Designing a minibinder against Trichomonas vaginalis L-dopachrome isomerase

The starting design is a helical minibinder of 93 residues, set against L-dopachrome isomerase from Trichomonas vaginalis.

Target sequence: MPALVIKTNAKFTEEEKSKATEELGNIVSKVLGKPISYVMVTLEDGVAVRFGGSDEKAAFMSLMSIGGLNRAVNKRASAALTKWFTDHGFQGDRIYIVFNPKSAEDWGFNGDTFA

Starting binder sequence: SVEESSRRALVAILAQGLSPSEIRTKANIAETRLESKYGVDFGAIRLAIPEESREALAEAALERVRRAAAAGESEPELDRSELALVFNFLQSL

Modelled complex:
């Protein structure tokens, strides 16, 4: 049950958002071995971001998942997600990714939880 | 065991005559709950299988589950790798 939440001061066209959310979702699915059908990606662009005293292009991501997050996976996910962003004009040293493992009882889906 | 519970869950899902969307949802919930209950990572198990082998192994494993469901049997012999592949296939319908 992965969800990737993205906030950035960069701006994307609607077509670019559609492609970005699709491609980032595929990356999450691949690095976790979880079905794409239950990967959620949200992209909020054009928000105020200051990092290191600079408002130059930056991104913050949170990857939440029930299971599958650990030291090794998180390193691979960080590399793959960062590469996508650097291929799209970001600097890797202006990207934060936080990995948030969740318990099944804290994740609602379809009117229930996974507990 | 996670194997016994997974076998039973998969057979039960396929025995119900559900739509593809209902199968996806039930398989997703079942896999997630079993991972949480038993501390197993089916995603990691799938990723350990050579990519070129996954489709053929999944097809063979799925056929055994379908036959068990049709025969009223609850625990076809499937190992963790086979179970992980069938869960993934059903969630991709």
């Amino acid at each position: 049950m992965p969800a990737l939440v993205i906030k950035t001061n960069a701006k994307f066209t609607e077509e670019e958002k559609s492609k970005a959310t699709e491609e980032l979702g595929n990356i999450v699915s691949k690095v976790l071995g979880k079905p794409i059908s239950y990967v959620m990606v949200t992209l909020e662009d054009g928000v105020a971001v200051r990092f290191g005293g600079s408002d130059e292009k930056a991104a913050f991501m949170s990857l939440m998942s029930i299971g599958g997050l650990n030291r090794a996976v998180n390193k691979r996910a960080s590399a793959a997600l960062t590469k996508w962003f650097t291929d799209h004009g970001f600097q890797g040293d202006r990207i934060y990714i936080v990995f948030n493992p969740k318990s099944a009882e804290d994740w609602g889906f379809n009117g229930d939880t996974f507990a | 065991s996670v194997e016994e519970s997974s076998r039973r869950a998969l057979v039960a899902i396929l025995a119900q005559g559900l739509s593809p969307s209902e199968i996806r949802t039930k398989a997703n919930i079942a896999e997630t709950r079993l991972e949480s209950k038993y501390g197993v990572d089916f995603g990691a198990i799938r990723l350990a299988i050579p990519e070129e082998s996954r489709e053929a192994l999944a097809e063979a494993a799925l056929e055994r589950v379908r036959r068990a469901a049709a025969a009223g049997e609850s625990e076809p012999e499937l190992d963790r790798s086979e179970l992980a592949l069938v869960f993934n296939f059903l969630q991709s319908l």

The binder's second helix supplies most of the interface, lying across target M1, Y38, I66, F109 and F114. From this helix, R33 forms a salt bridge with target D112 and hydrogen bonds to the target backbone from T113 to A115, while E35 pairs with target K34. The third helix meets target G33, and the fifth reaches target P35, S37 and Y38. All structures and binding effects here are computational predictions, with no experimental measurement behind them. Each variant changes the binder and is compared with the running best, initially the starting design.

1. What does R24→W/T32→D/N88→W do, given that R24 makes a backbone hydrogen bond with target Y38, T32 packs against target I66 and F114, and N88 grazes target P35? Predicted affinity decreases, and the starting design stays. The variant has no reliable placement on the target. A carboxylate among nonpolar groups may be costly, but either bulky tryptophan could also be responsible.

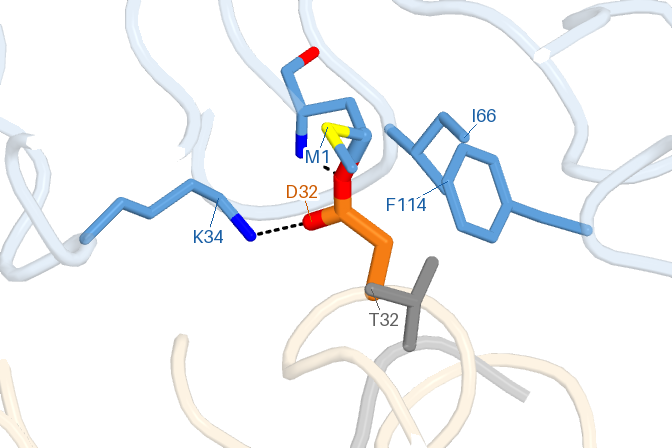
T32→D near target M1, K34, I66 and F114, with the old side chain gray, the new one orange and target residues blue. These views use one predicted model apiece and draw its polar contacts as dashes; the discussion ignores those that don't recur across predictions.

2. Binder N28 rests on target M1 and Y38, E31 has no steady partner, and R33 grips the target's D112–A115 loop. How does N28→T/E31→S/R33→D fare? It is a poorer predicted binder, without a dependable pose, and is dropped. Reversing the charge that faces target D112 is a likely cause, though that change is not tested alone.

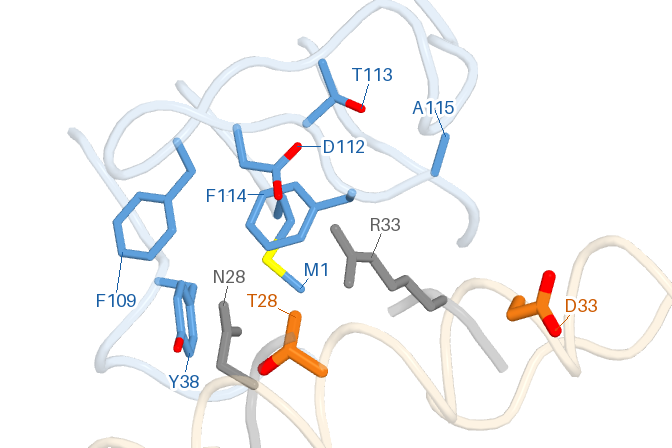
N28→T and R33→D with target M1, Y38, F109 and the D112–A115 loop.

3. Binder D41 sits in a loop and only brushes target G68, so does D41→E matter? The variant is predicted to bind worse and is set aside. Although the charge is preserved, no trustworthy pose emerges, and so faint an original contact does not explain why.

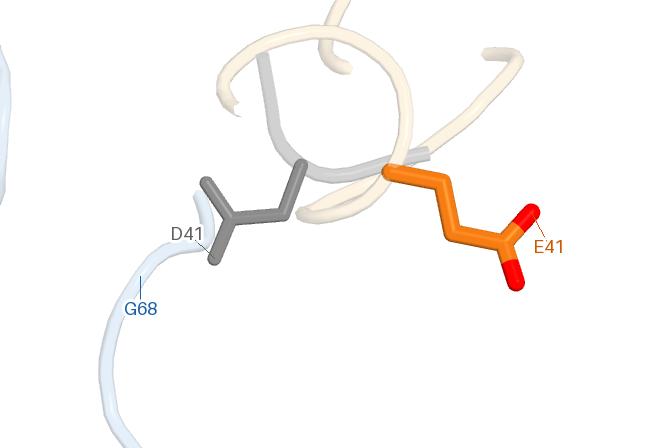
D41→E near target G68.

4. What follows from N28→M/P76→V/N88→Y, where N28 lies against target M1 and Y38, P76 is a loop residue with no lasting target contact, and N88 skims target P35? Predicted affinity increases, making this the running best. M28 keeps the old partners and adds target F109 and F114, Y88 packs on target P35, and V76 stays clear. Binder T25 gains a hydrogen bond to target Y38, while I29 loses target F109 and Q91 loses target Y38. Flexible, nonpolar methionine plausibly suits this aromatic patch, but the changes share the credit.

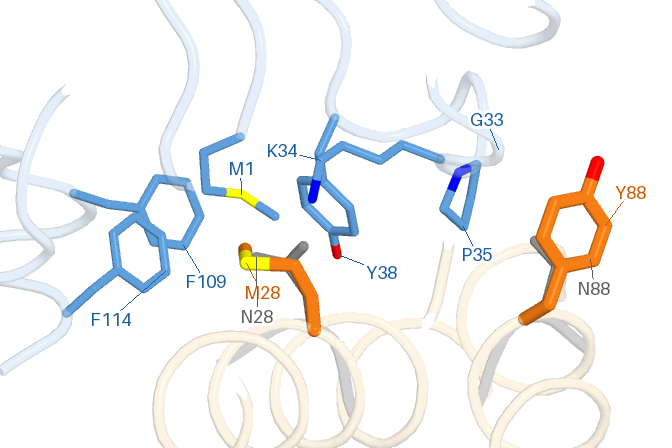
N28→M and N88→Y among target M1, P35, Y38, F109 and F114.

5. Binder P20 makes no steady target contact, and T25 hydrogen bonds to target Y38. What is the effect of P20→E/T25→D? The pair is favored by the calculation and carried forward. D25 keeps the bonding to target Y38, E20 finds no partner, and binder Q91 packs on that tyrosine again. Acidic residues often stabilize the beginning of a helix, which may matter here, since the contacts change little.

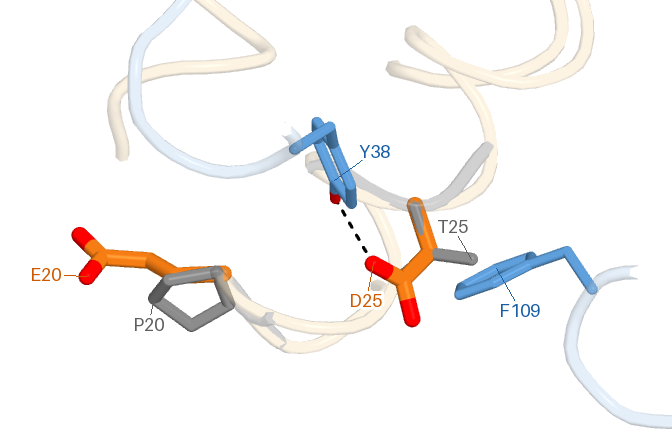
T25→D and P20→E with target Y38 and F109.

6. With T32 against target I66 and F114, and I45 lacking a regular target partner, how does T32→V/I45→A compare? It is predicted to weaken binding and is not kept. V32 retains its neighbors and adds target M1, while A45 remains out of contact, so the interface shows no obvious loss. The cost might lie in removing threonine's hydroxyl or in looser packing within the binder.

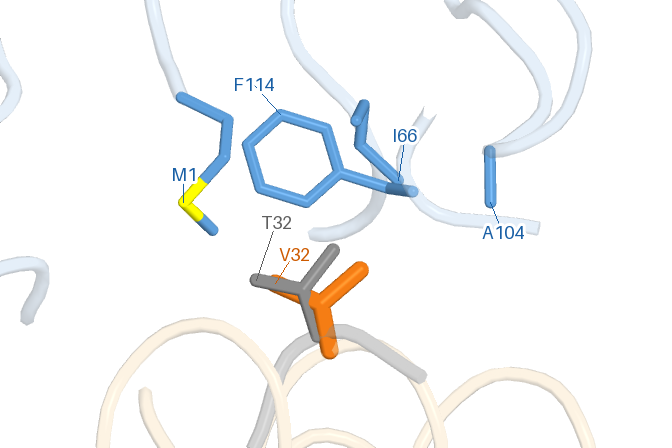
T32→V among target M1, I66, A104 and F114.

7. Binder I29 touches target F114, R46 hydrogen bonds to the backbone of target G33, and Y88 lies on target P35. Where does I29→F/R46→G/Y88→N lead? Predicted affinity decreases sharply, so the running best stands. F29 reaches both target F109 and F114, but G46 loses its contact and N88 only grazes target G33 and P35. Binder R24 gains a hydrogen bond to target Y38 as D25 loses its backbone one. Glycine removes an anchor and may loosen the third helix, perhaps outweighing the added aromatic contact.

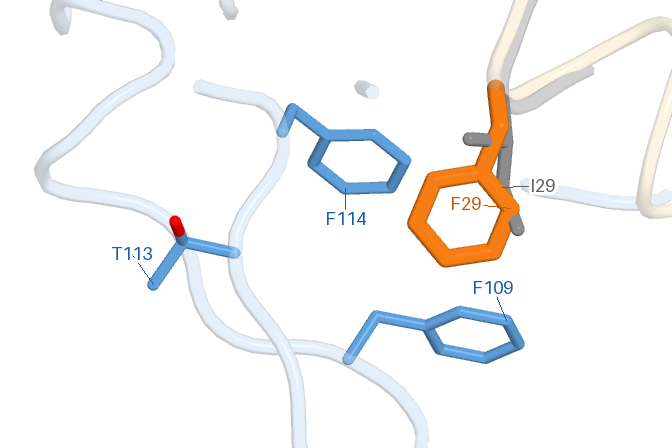
I29→F beside target F109, T113 and F114.

8. Both Y88 and Q91 pack on target P35, and Q91 also touches target Y38 and makes a backbone hydrogen bond with target S37. What happens when Y88→A/Q91→N shortens them? The variant is predicted to bind better and becomes the running best. A88 still meets target P35, while N91 packs on target P35, S37 and Y38 and hydrogen bonds to the latter two. Target Y38 trades its packing with R24 and its backbone bonds with R24 and D25 for packing and a hydrogen bond with E31, and I29 regains target F109. The smaller side chains seem to let the binder settle differently.

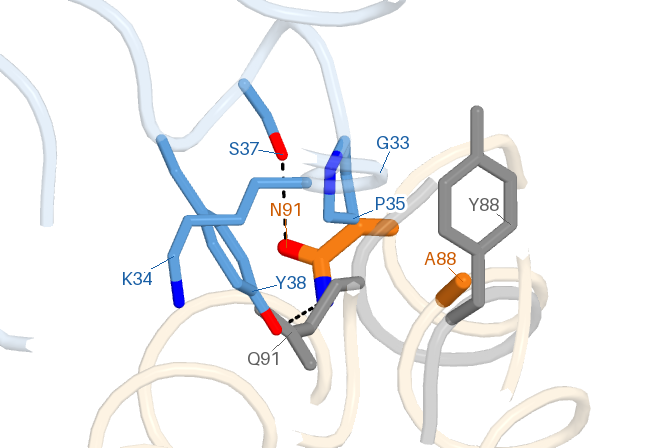
Q91→N and Y88→A along target G33, K34, P35, S37 and Y38.

9. Binder M28 nestles among target M1, Y38 and F109. What does the single change M28→W bring? It is strongly disfavored by the calculation, and methionine stays. No convincing pose is found, which suggests that the wide, rigid indole cannot fit where a flexible chain does.

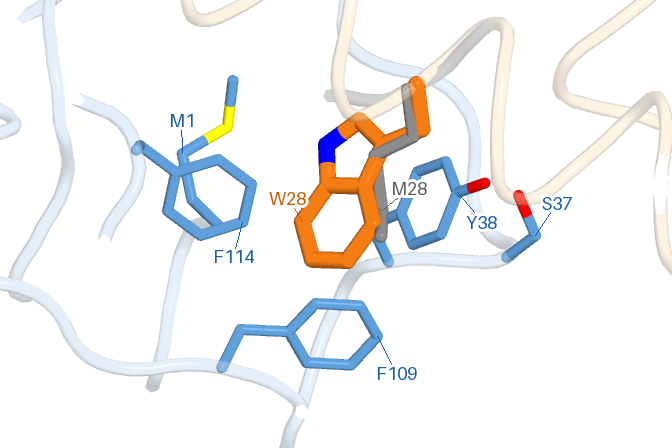
M28→W among target M1, S37, Y38, F109 and F114.

10. How does the design respond to I29→L/E35→N/D41→S, when I29 contacts target F109 and F114, E35 pairs with target K34, and D41 lightly touches target G68? It is a much poorer predicted binder and is discarded. Its placement is too uncertain to read contacts from. Giving up the salt bridge may contribute, as may altered branching at 29 or the loss of the loop aspartate.

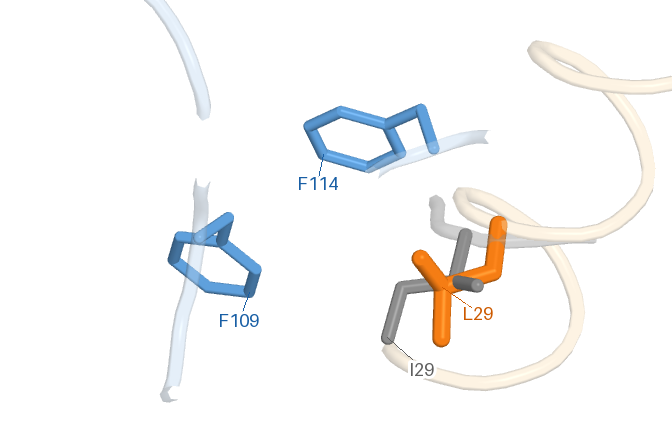
I29→L beside target F109 and F114.

11. Binder A60 has no steady target contact, A88 meets target P35, and N91 hydrogen bonds to target S37 and Y38. What comes of A60→E/A88→Y/N91→Q? Predicted affinity decreases, leaving the running best in place. E60 stays off the target, Y88 packs on target P35, and Q91 resumes its earlier contacts. Target Y38 returns from E31 to R24 and D25, and I29 loses target F109. This reversal of variant 8 supports the idea that the residues at 88 and 91 influence how the second helix sits.

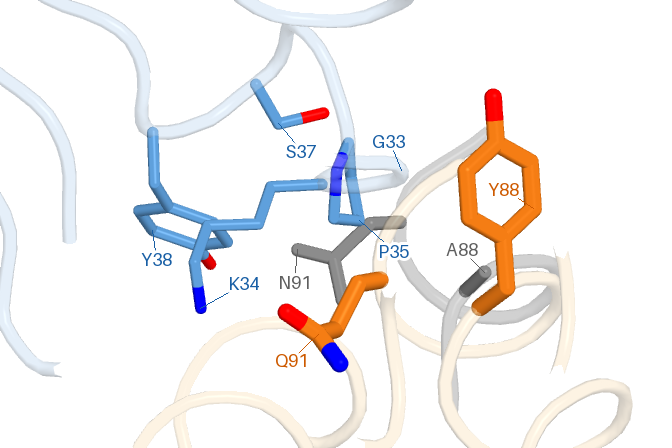
N91→Q and A88→Y along target G33, K34, P35, S37 and Y38.

12. What about D25→I/M28→Y, with D25 now just brushing target F109 and M28 packed on target M1, Y38 and F109? The variant is predicted to bind far worse and is dropped. I25 grazes target N110, and Y28 adds target F114 and a hydrogen bond to the backbone of target M1. N91 gains a backbone bond with target S37. However, I29 loses target F114, and R33 loses its bond to that residue's backbone and its packing on target A115. The ring may displace its neighbors, although the change at 25 could also contribute.

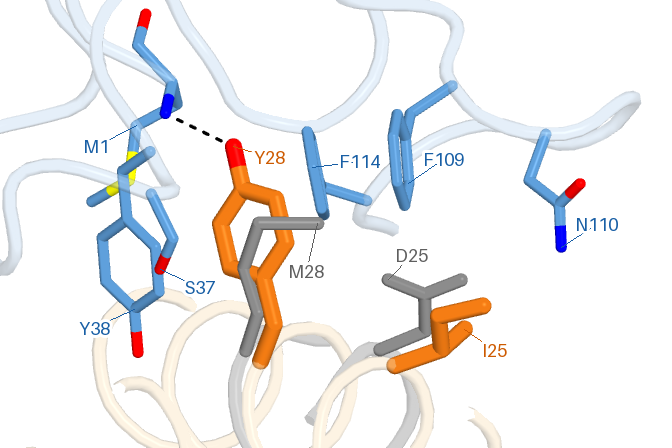
M28→Y and D25→I with target M1, Y38, F109, N110 and F114.

13. Binder D25 skims target F109, G43 lies just within reach of target L32 and G33, and L47 packs on target G33. How is D25→G/G43→I/L47→I judged? It is predicted to weaken binding greatly and is not kept. The variant lacks a credible pose. Isoleucine at 43 could crowd the target backbone, and glycine at 25 could destabilize its helix, but neither effect is isolated.

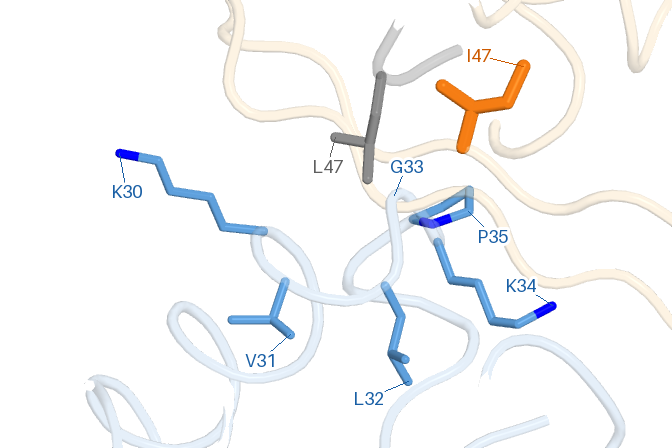
L47→I, laid onto the earlier design's pose, near target K30 through P35.

14. What does A27→L/E31→D/E35→Q change, given that A27 grazes target Y38, E31 packs on and hydrogen bonds to it, and E35 pairs with target K34? The calculation disfavors it, and the running best holds. L27 and D31 preserve the old contacts, but neutral Q35 hardly reaches the lysine. I29 also loses target F114, R33 its bond to that residue's backbone, and A88 its packing on target P35. The missing salt bridge is one plausible cause.

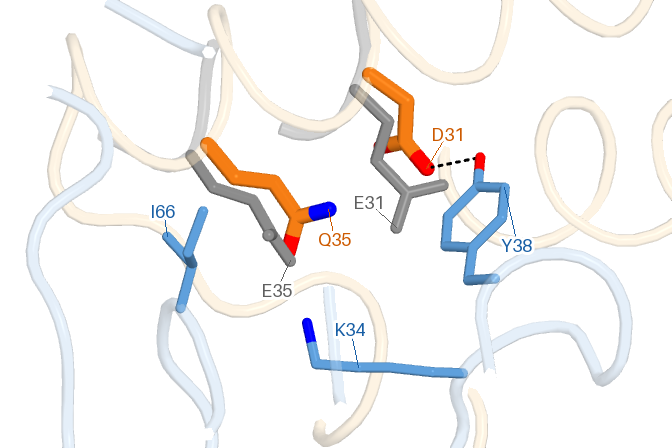
E31→D and E35→Q with target K34, Y38 and I66.

15. Binder R24 now makes only a glancing contact with target S37. What is the result of R24→A? This is a better predicted binder, and it takes over as the running best. A24 has no steady target contact and N91 loses its hydrogen bond to target Y38, so the contacts do not explain the gain. Alanine may simply support the helix while removing a long, charged chain that has little to do.

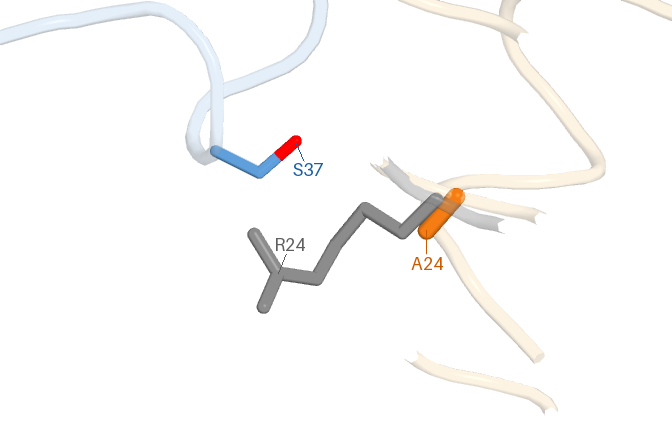
R24→A near target S37.

16. With A88 resting on target P35, how does A88→Y perform by itself? Predicted affinity decreases, and alanine is retained. Y88 touches target K34 as well as P35, and N91 recovers its hydrogen bond to target Y38. Alanine appears to fit this spot better despite touching less. Tyrosine's presence in variant 4 therefore need not mean that it helped there.

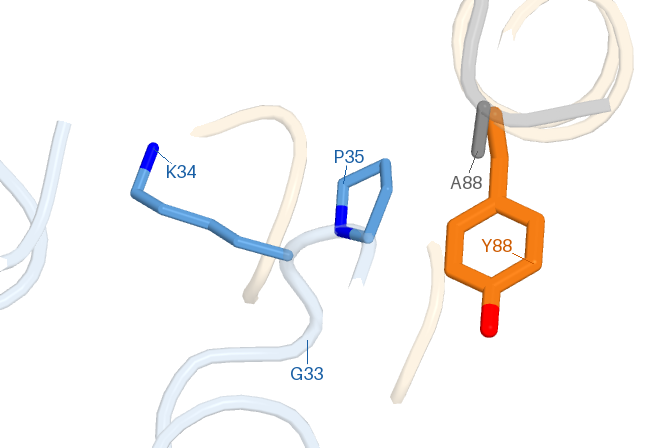
A88→Y beside target G33, K34 and P35.

17. Binder T32 sits against target I66 and F114, and A88 against target P35. What does T32→A/A88→Y yield? It is predicted to bind worse than the running best and is set aside. Y88 again meets target K34 and P35, while A32 keeps target F114 but exchanges I66 for M1. R33 loses its salt bridge to target D112 and its bond to the backbone of target T113. Threonine may help position its neighbor, but A88→Y is already disfavored alone, so the share due to T32→A is unclear.

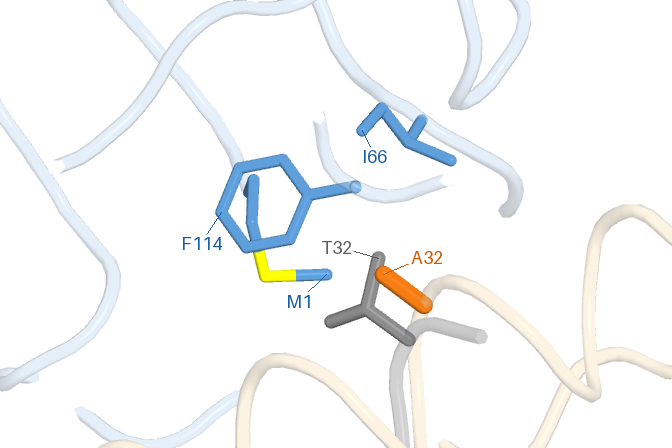
T32→A among target M1, I66 and F114.

18. How does A88→L compare, putting a branched nonpolar chain where alanine meets target P35? It is predicted to weaken binding substantially, so A88 stays. L88 still packs on the proline, and N91 regains its bond to target Y38, leaving the size of the penalty unexplained. Leucine is smaller than tyrosine yet fares worse, so shape probably matters as well as bulk.

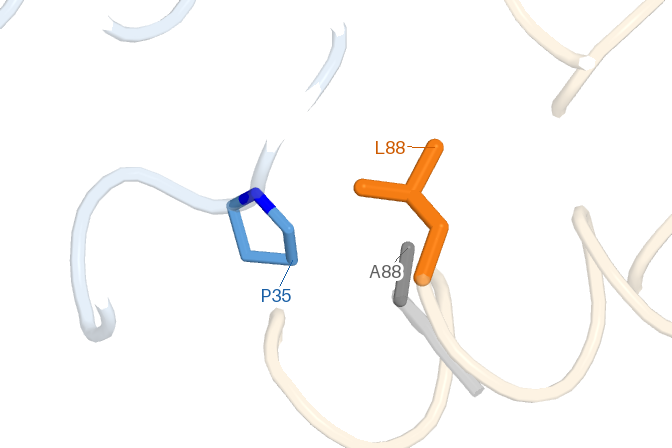
A88→L beside target P35.

The best design overall is variant 15, which carries P20→E/R24→A/T25→D/N28→M/P76→V/N88→A/Q91→N. It is predicted to bind far better than the starting design, and its modelled interface is a confident one.

Final binder sequence: SVEESSRRALVAILAQGLSESEIADKAMIAETRLESKYGVDFGAIRLAIPEESREALAEAALERVRRAAAAGESEVELDRSELALVFAFLNSL

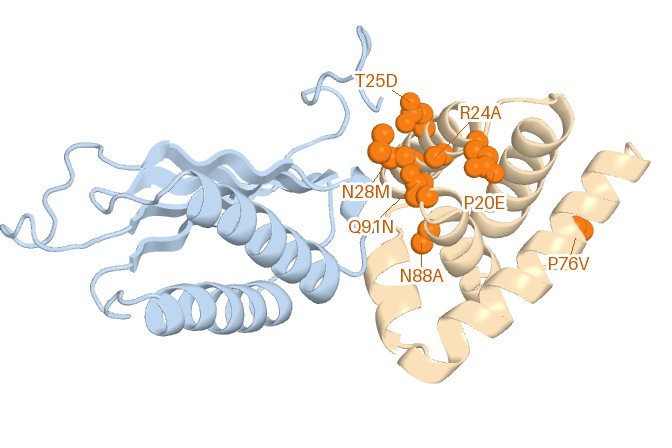
The final complex, with the target pale blue, the binder pale orange and side chains that differ from the start as orange spheres.

For this target, the predictions favor a helix that covers the largely nonpolar patch of M1, Y38, I66, F109 and F114 with moderately sized side chains: flexible methionine at binder position 28, isoleucine at 29 and threonine at 32. Around them, they favor matched polar partners, with binder R33 on the target's D112–A115 loop, E35 on target K34 and E31 on target Y38. Binder R46 and L47 hold target G33. Support for most of these positions comes from combined changes, so their individual worth is uncertain.

At target P35, S37 and Y38, the predictions favor compact residues, namely alanine at binder position 88 and asparagine at 91, along with alanine at 24 just outside the interface. The clearest things to avoid are tryptophan at 28, leucine or tyrosine at 88, and glutamate in place of D41, each disfavored on its own. Variants that give up R33, E35 or R46 are also predicted to bind worse. Added contacts alone are a poor guide here, since several variants gain them while predicted affinity falls.